# Minibinder mutations at the GreA interface

The surface this binder covers on transcription elongation factor GreA, from Armatimonadota, is made of strands and nearby loops and helices, with a mix of aromatic, aliphatic and polar side chains. The binder is an 80-residue helical miniprotein. All structures here are modelled, and each verdict on binding is a prediction drawn from them, not a measurement.

Target sequence: MRNQTILTESSLRQLREELEYLKTSKRRELAEALRTARAYGDLSENFEYHAARRDQAIVNGRIAQIEAMIEHATIVSDEPAGDPDAIGLGSRVRVRIIDDNEEWEFTLVDPVQADPIMDLISIQSPMASALLDKTVGDVVDVAAPGGVIRYEILGIQR

Starting binder: MSLTDRIVDLLAKLSASEINYKYYAKKLKKYLEKFKESGESKEEIEKLKNKIKDLLEWYKKQPYPSESVIELIEEVLEEI

Here is the predicted structure of the unmutated complex.
């Protein structure tokens, strides 16, 4: 099965704005920097030229990455939908890691918005994928190298 | 659970859920200090490294792996 990207409408718009900037203004800026660097001397030892070439490669790589994400995306509404008692995009979820008897709370977001340090967890992470459409009281298993991790759903808030 | 099993367990939980990164990173650091003091054999250290490498390979194949998690796992491999 192909790996799909789940994007909200706002995240798609954000990526498209970045893509336009990279393809137009930034790409043009770098091309001008390269022309200027070539005019001033020996290209093999020109630090400014080599730095501009490196930046151009980074930009082209990011363009390809964004294009691939958009091409394989399933676009969903920013608005919550579906059963409010079931876990989905935008849910604030509280779980217990059963074997440790530890409780954690997090918010499920699309991959573009994910930030584990801020407890914003990608809906496509291994745990979140197992939690989708589950309800309070359900237990899910997530297989990882080294063992199976069991989560009990304690609370869901939309 | 042995100390090596605890280190792998912490990494697996962080990799599977990504929740509360700072807590798991701090707890992992404490177990790593104990591991360095324990005087484990080279064979036991290599077994641990291989388990962590397998976990890292698995995590990189997941959709949209976090760079923060990858960096943490790689730091652990360098410290052991």
């Amino acid at each position: 099965m192909r790996n799909q990207t789940i994007l909200t409408e706002s995240s798609l718009r954000q990526l498209r704005e970045e893509l336009e900037y990279l393809k137009t203004s930034k790409r043009r800026e770098l091309a001008e920097a390269l022309r200027t660097a070539r005019a001033y001397g020996d290209l093999s030892e020109n630090f400014e030229y080599h730095a501009a070439r490196r930046d151009q490669a980074i930009v082209n790589g990011r363009i390809a990455q964004i294009e691939a994400m958009i091409e394989h995306a399933t676009i969903v509404s920013d608005e919550p939908a579906g059963d409010p008692d079931a876990i989905g995009l935008g849910s604030r979820v509280r779980v217990r890691i059963i074997d440790d008897n530890e409780e954690w709370e997090f918010t499920l977001v699309d991959p573009v918005q994910a930030d584990p340090i801020m407890d914003l967890i990608s809906i496509q992470s291994p745990m979140a994928s197992a939690l989708l459409d589950k309800t309070v009281g359900d237990v899910v298993d997530v297989a990882a190298p080294g063992g199976v991790i069991r989560y009990e759903i304690l609370g869901i808030q939309r | 659970m042995s100390l090596t099993d605890r280190i792998v367990d912490l990494l697996a939980k962080l990799s599977a859920s990504e929740i509360n990164y700072k807590y798991y990173a701090k707890k992992l650091k404490k177990y790593l200090e104990k591991f360095k003091e324990s005087g484990e054999s080279k064979e036991e250290i290599e077994k641990l490294k291989n388990k962590i490498k397998d976990l890292l390979e698995w995590y990189k194949k997941q959709p949209y792996p976090s760079e923060s998690v990858i960096e943490l796992i790689e730091e652990v491999l360098e410290e052991i």

Each trial mutates the best design so far and is compared with it. Mutated residues always belong to the binder, and the residues they touch belong to GreA.

## Trial 1: A16V and Y64R

Ala16, in helix 1, makes a backbone hydrogen bond with GreA's Met127. Loop residue Tyr64 hydrogen-bonds to Thr5 and lies against Met69, Pro111 and Gln124. The binder takes A16V and Y64R, and its predicted affinity falls. No reliable bound arrangement emerges. Valine may crowd the backbone pairing, though arginine could also be responsible.

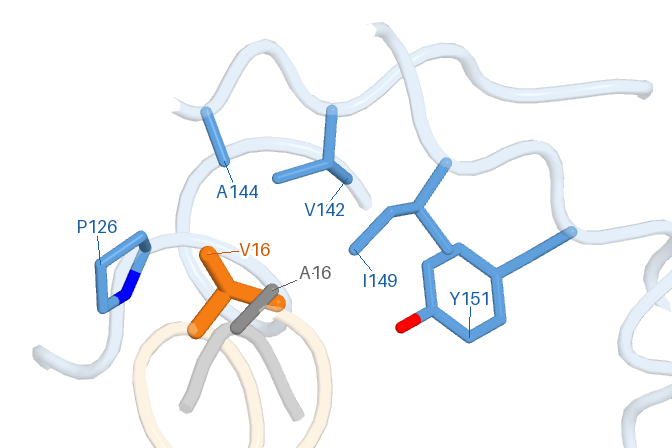
A16V near GreA's Pro126, Val142 and Ile149, with the old side chain gray, the new one orange and target residues blue. Only one of the repeated predictions is pictured each time, with dashes for its possible hydrogen bonds; a bond that most other predictions lack is treated as absent in the text.

## Trial 2: A12V and Y24F

Ala12, in helix 1, grazes Ala144, Pro145 and Ile149, while Tyr24, in helix 2, just reaches Ile97 and Trp104. With A12V and Y24F in place, predicted binding falls. The binder's placement is uncertain, and the effects of adding bulk and removing a hydroxyl cannot be separated here.

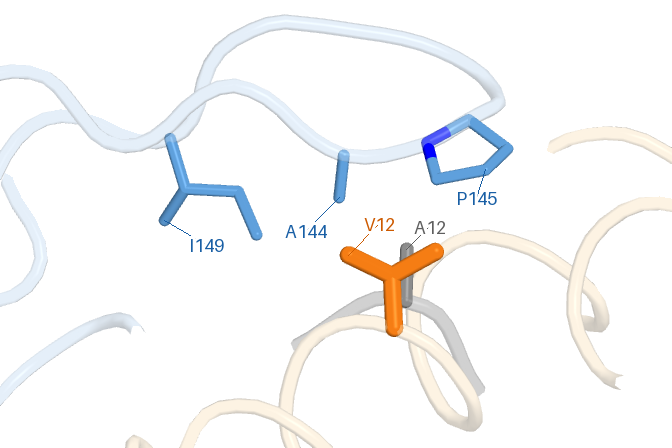
A12V overlaid on the earlier pose, beside GreA's Ala144, Pro145 and Ile149.

## Trial 3: N20I and K22V

Loop residue Asn20 rests on Trp104, and Lys22, in helix 2, on Ile117. With N20I and K22V in place, the binder is predicted to underperform the best design so far. It finds no convincing fit. Both new side chains branch close to the backbone, which might strain the turn into helix 2.

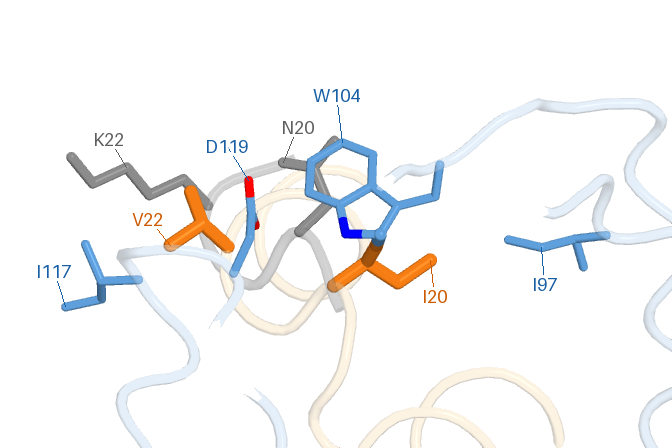
N20I and K22V with GreA's Trp104, Ile117 and Asp119.

## Trial 4: S15T and A16V

Ser15, in helix 1, brushes Pro126, next to Ala16's backbone bond with Met127. The S15T/A16V variant is expected to bind less tightly than the best design so far. Its contacts cannot be trusted. A16V has now appeared in two setbacks, which casts suspicion on it without isolating it.

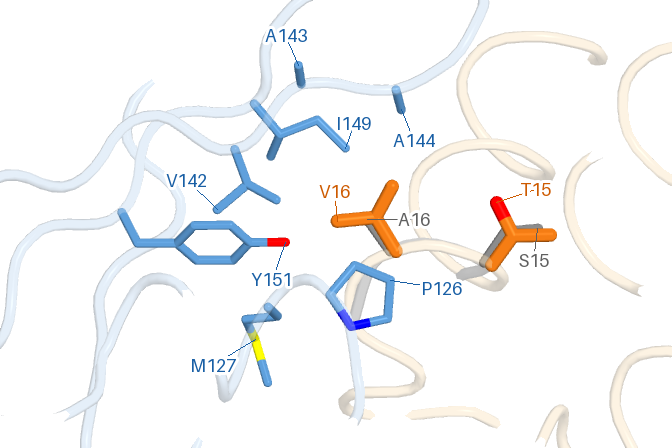
S15T and A16V near GreA's Pro126, Met127 and Val142.

## Trial 5: S15V

Ser15, with its light touch on Pro126, now changes alone. If S15V is made, predicted binding is comparable, and the mutation is not kept. Valine also only skims Pro126, while the binder's Gln62 loses contact with that proline. Position 15 seems too peripheral for a hydrophobic group to add much.

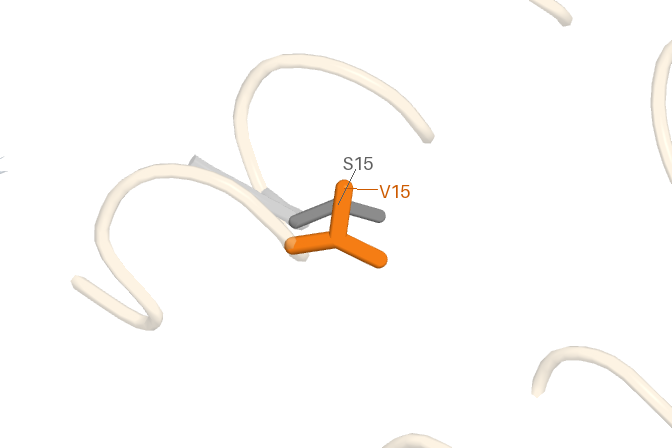
S15V, with no target residue close enough to be drawn.

## Trial 6: A16F

Ala16 carries just a methyl group where its backbone meets Met127. Through A16F it gains a ring, and computed affinity falls. No dependable complex results. Together with the valine variants, this suggests that the close approach of the two backbones leaves little room for a side chain.

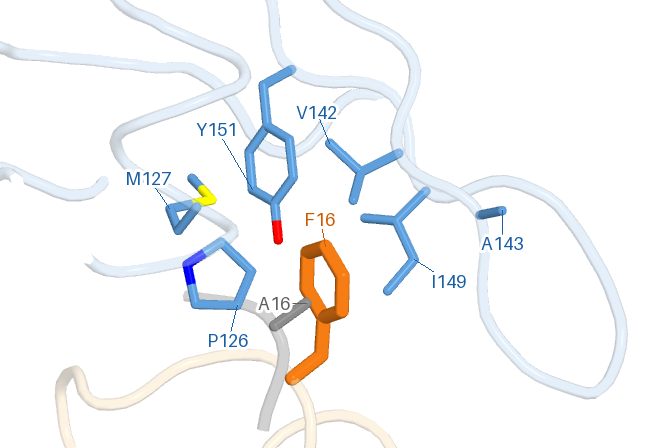
A16F among GreA's Met127, Val142, Ile149 and Tyr151.

## Trial 7: I19M and W58L

Loop residue Ile19 nestles among Trp104, Phe106, Ile121 and Met127. Trp58, in helix 3, covers Pro126, Ala144 and Pro145. With I19M and W58L in place, modelled binding drops. The docking is unresolved. Leucine may not replace a broad ring against the prolines, or flexible methionine may pack less firmly.

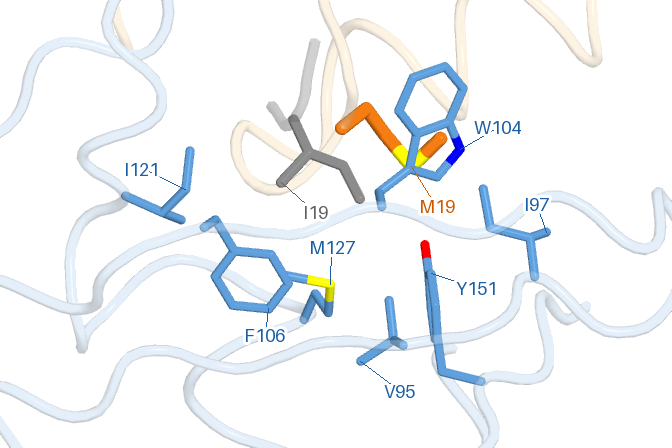
I19M overlaid on the earlier pose, among GreA's Trp104, Phe106 and Ile121.

## Trial 8: L55K and Y64F

Leu55, in helix 3, touches Pro145, and Tyr64 hydrogen-bonds to Thr5. With L55K and Y64F in place, the binder is predicted to trail the best design so far. It has no clear position on GreA. Putting a charge beside a nonpolar proline could be costly, and the missing tyrosine hydroxyl may or may not contribute.

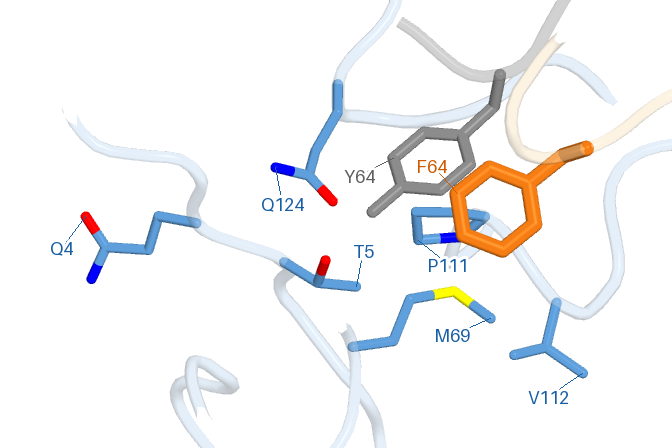
Y64F beside GreA's Thr5, Met69, Pro111 and Gln124.

## Trial 9: A12V and Y64V

Ala12 scarcely reaches Ala144, Pro145 and Ile149, whereas Tyr64 engages Thr5, Met69, Pro111 and Gln124. The A12V/Y64V variant is expected to bind more tightly, and it replaces the starting binder as the best design so far.

Val12 sits against Gly146, Gly147 and Ile149, and the binder's Val8 now meets Gly146. Val64 keeps only Pro111, and binder residues Ser17 and Tyr21 lose their packing with Tyr151 and Ile117, respectively. Glycines leave backbone exposed for a compact side chain to cover, so Val12 may offset these losses. However, A12V also appeared in the losing pair of trial 2, and neither mutation can take sole credit.

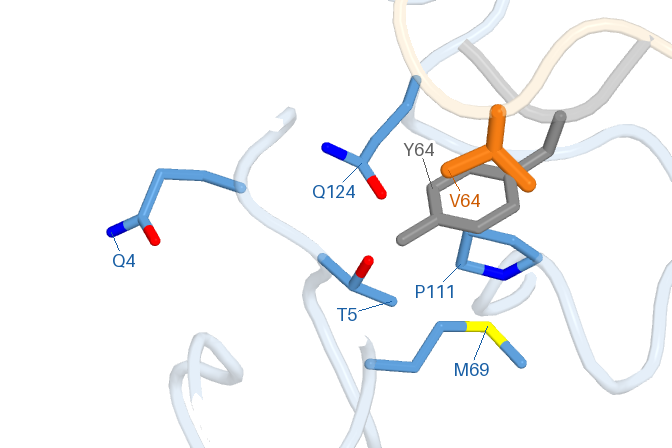
Y64V near GreA's Thr5, Met69 and Pro111.

## Trial 10: I19F

Ile19 occupies the hydrophobic patch of Trp104, Phe106, Ile121 and Met127. If I19F is made, binding is predicted to be better, and the mutation is carried forward.

Phe19 keeps those partners and adds Val95, Ile97 and Tyr151. Nearby, the binder's Ser17 trades its Met127 contact for packing and a hydrogen bond with Tyr151, and its Glu18 reaches Ile121. As the only change, I19F earns the credit. The larger, flat ring probably fills this aromatic and aliphatic pocket more completely than isoleucine does.

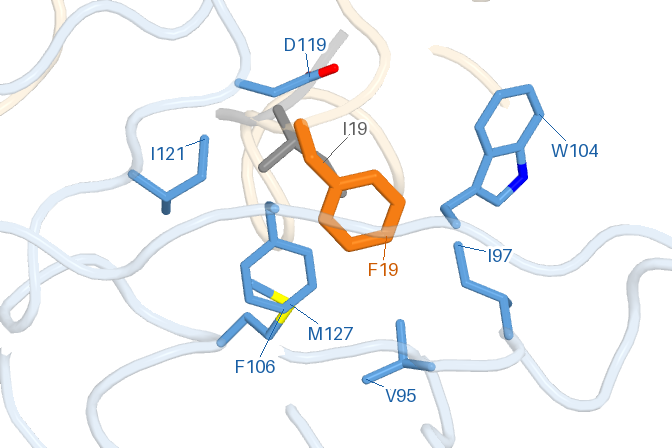
I19F among GreA's Val95, Ile97, Trp104 and Phe106.

## Trial 11: Q62M

Loop residue Gln62 leans on Pro126. The binder is modified through Q62M, and its predicted affinity falls sharply. Methionine still lies against Pro126, so the contacts do not explain the loss.

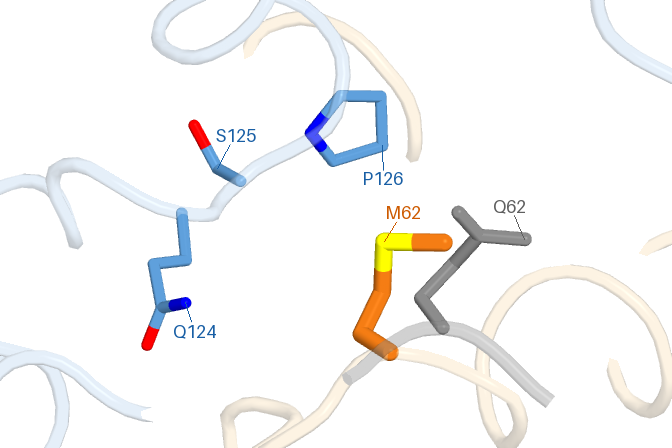
Q62M beside GreA's Gln124, Ser125 and Pro126.

## Trial 12: A16L and E18Q

Ala16 holds the backbone bond to Met127, and loop residue Glu18 touches Pro116, Ile121 and Ser125. With A16L and E18Q in place, computed binding falls steeply. No credible interface forms. Crowding at position 16 would fit the earlier results, although removing the glutamate's charge may matter too.

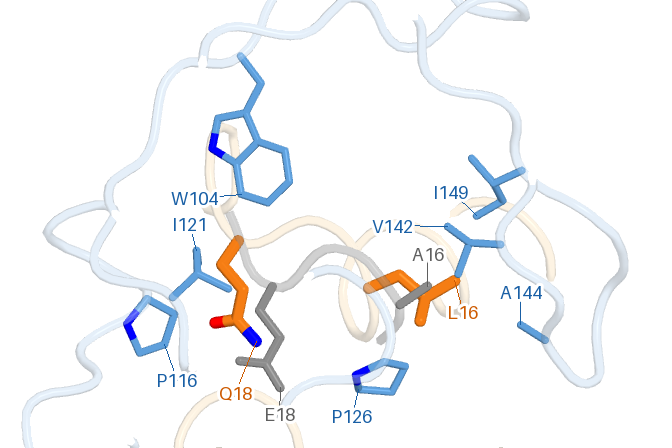
A16L and E18Q with GreA's Pro116, Ile121, Pro126 and Val142.

## Trial 13: N20E and D54I

Asn20 rests on Trp104 and, in the current design, has a backbone hydrogen bond to Asp119. Asp54, in helix 3, grazes Pro145. With N20E and D54I in place, the binder is predicted to fall far short of the best design so far. The bound geometry is unclear, but a glutamate near Asp119 could be repelled by its like charge.

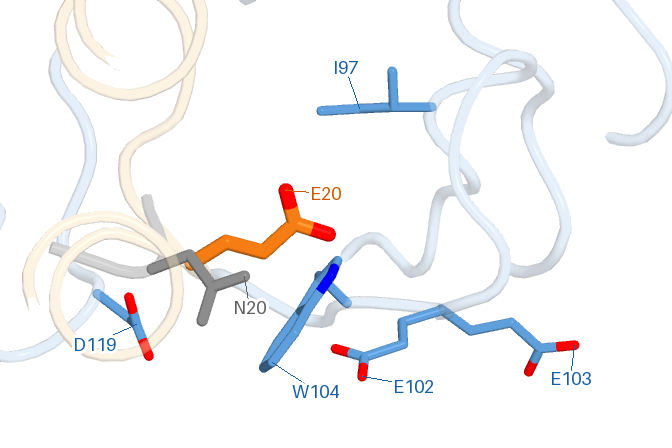
N20E overlaid on the earlier pose, near GreA's Glu102, Glu103, Trp104 and Asp119.

## Trial 14: V12L and E18V

Val12 covers Gly146, Gly147 and Ile149, and Glu18 lies along Pro116, Ile121 and Ser125. The V12L/E18V variant is expected to bind much less tightly than the best design so far. It cannot be placed reliably. Leucine may be too long for its spot, or valine may distort the binder's loop.

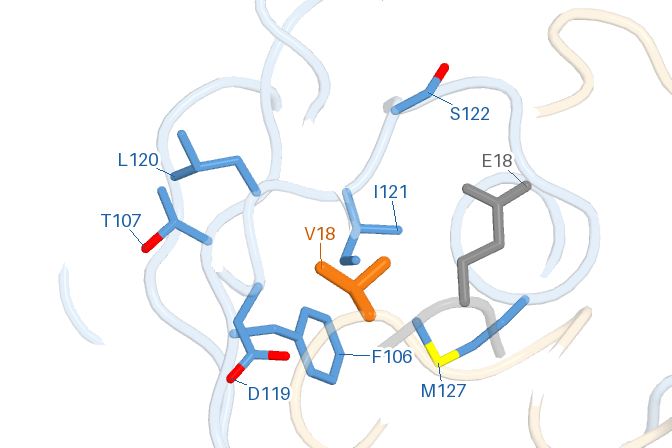
E18V overlaid on the earlier pose, near GreA's Asp119, Ile121 and Ser122.

## Trial 15: W58F and P63D

Trp58 spans Pro126, Ala144 and Pro145, and loop residue Pro63 touches Gln124. If W58F and P63D are made, predicted binding is far poorer. There is no trustworthy complex to inspect. A smaller ring may not bridge the two target prolines, and losing Pro63 could loosen the binder's loop.

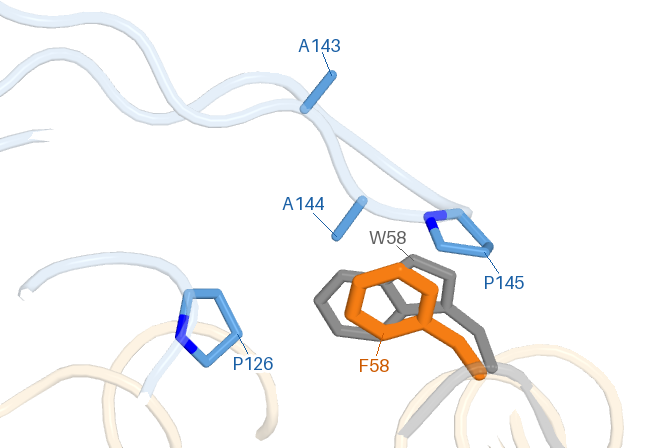
W58F overlaid on the earlier pose, beside GreA's Pro126, Ala144 and Pro145.

## Trial 16: V12F

Val12 fits against Gly146, Gly147 and Ile149. V12F is the sole modification, and modelled affinity drops heavily. The binder has no well-defined seat. As with leucine, the likely trouble is size, since a surface made largely of backbone has few side chains that can move aside.

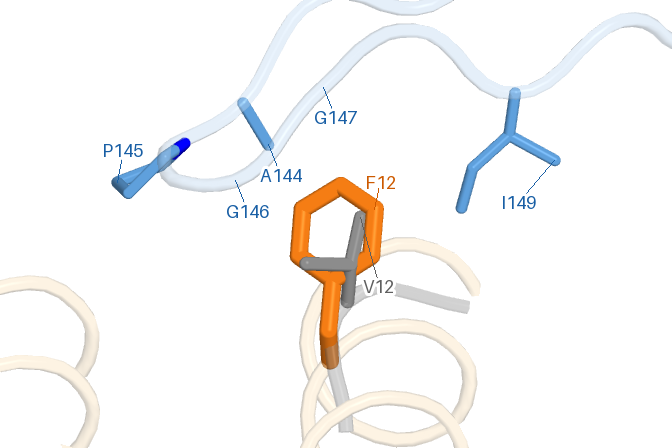
V12F next to GreA's Gly146, Gly147 and Ile149.

## Trial 17: N20A and V64Y

Asn20 contacts Trp104 and Asp119, while Val64 touches only Pro111. With N20A and V64Y in place, predicted binding rises, and both mutations are kept.

Ala20 preserves the Trp104 contact and the backbone bond to Asp119, so neither requires asparagine's amide. The restored Tyr64 regains its hydrogen bond to Thr5 and its packing with Thr5, Met69 and Gln124. That longer reach is a plausible source of the gain, but alanine's share is unknown.

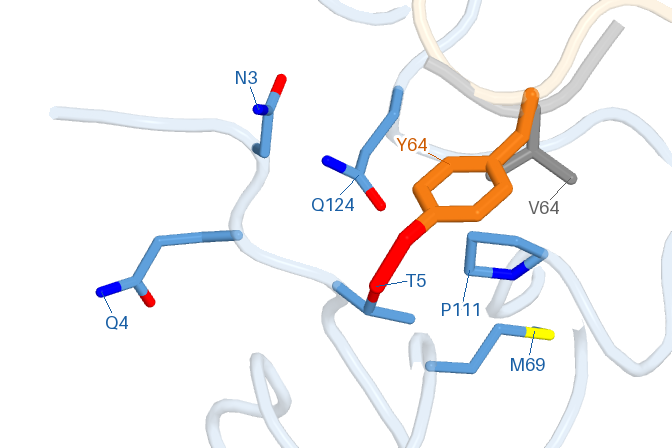
V64Y among GreA's Thr5, Met69, Pro111 and Gln124.

## Trial 18: Y23H and L55F

Tyr23, in helix 2, lies against Trp104, and Leu55 now only brushes Ala144 and Pro145. With Y23H and L55F in place, the binder is predicted to underperform the best design so far by a wide margin. Its orientation is unsettled. Smaller, more polar histidine may cover Trp104 poorly, or phenylalanine may crowd the area around Pro145.

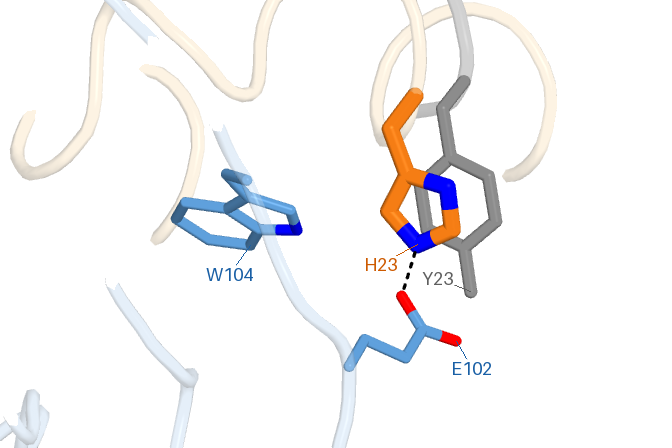
Y23H near GreA's Glu102 and Trp104.

## The resulting design

The best design overall comes from trial 17. It carries A12V, I19F and N20A, has its original Tyr64 back, and is predicted to bind far better than the start, with a confidently modelled interface.

Final binder: MSLTDRIVDLLVKLSASEFAYKYYAKKLKKYLEKFKESGESKEEIEKLKNKIKDLLEWYKKQPYPSESVIELIEEVLEEI

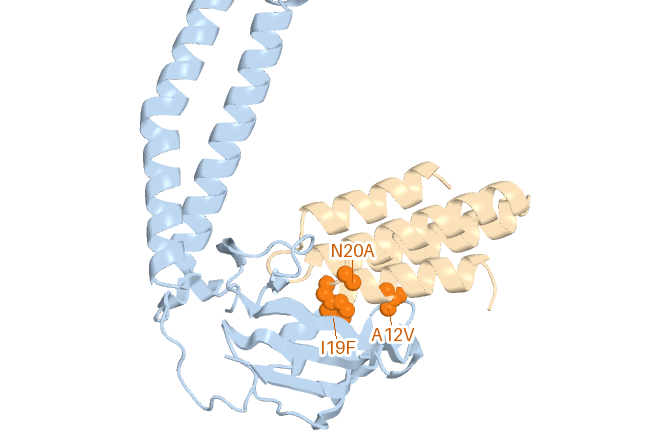
The final complex, with GreA pale blue, the binder pale orange and the side chains changed by A12V, I19F and N20A as orange spheres.

## What GreA wants from a binder

The predictions most clearly favor phenylalanine at binder position 19, in the hydrophobic pocket around GreA's Trp104 and Phe106. In helix 1 they favor compact side chains: valine at 12 against Gly146 and Gly147, and alanine at 16, where the backbone pairs with Met127. The binder's Lys13 adds a salt bridge to Asp100 and its Ser17 a hydrogen bond to Tyr151, though neither is tested by mutation.

Around this core, the favored binder keeps Tyr23 on Trp104, Trp58 across Pro126 and Pro145, and Tyr64 reaching Thr5, while alanine suffices at 20. These preferences are less certain because they come from paired mutations.

The predictions argue against bulky rings at 12 or 16 and methionine in place of the binder's Gln62. More tentatively, they disfavor shrinking its Trp58, replacing its Glu18, or putting a negative charge at 20 near GreA's Asp119.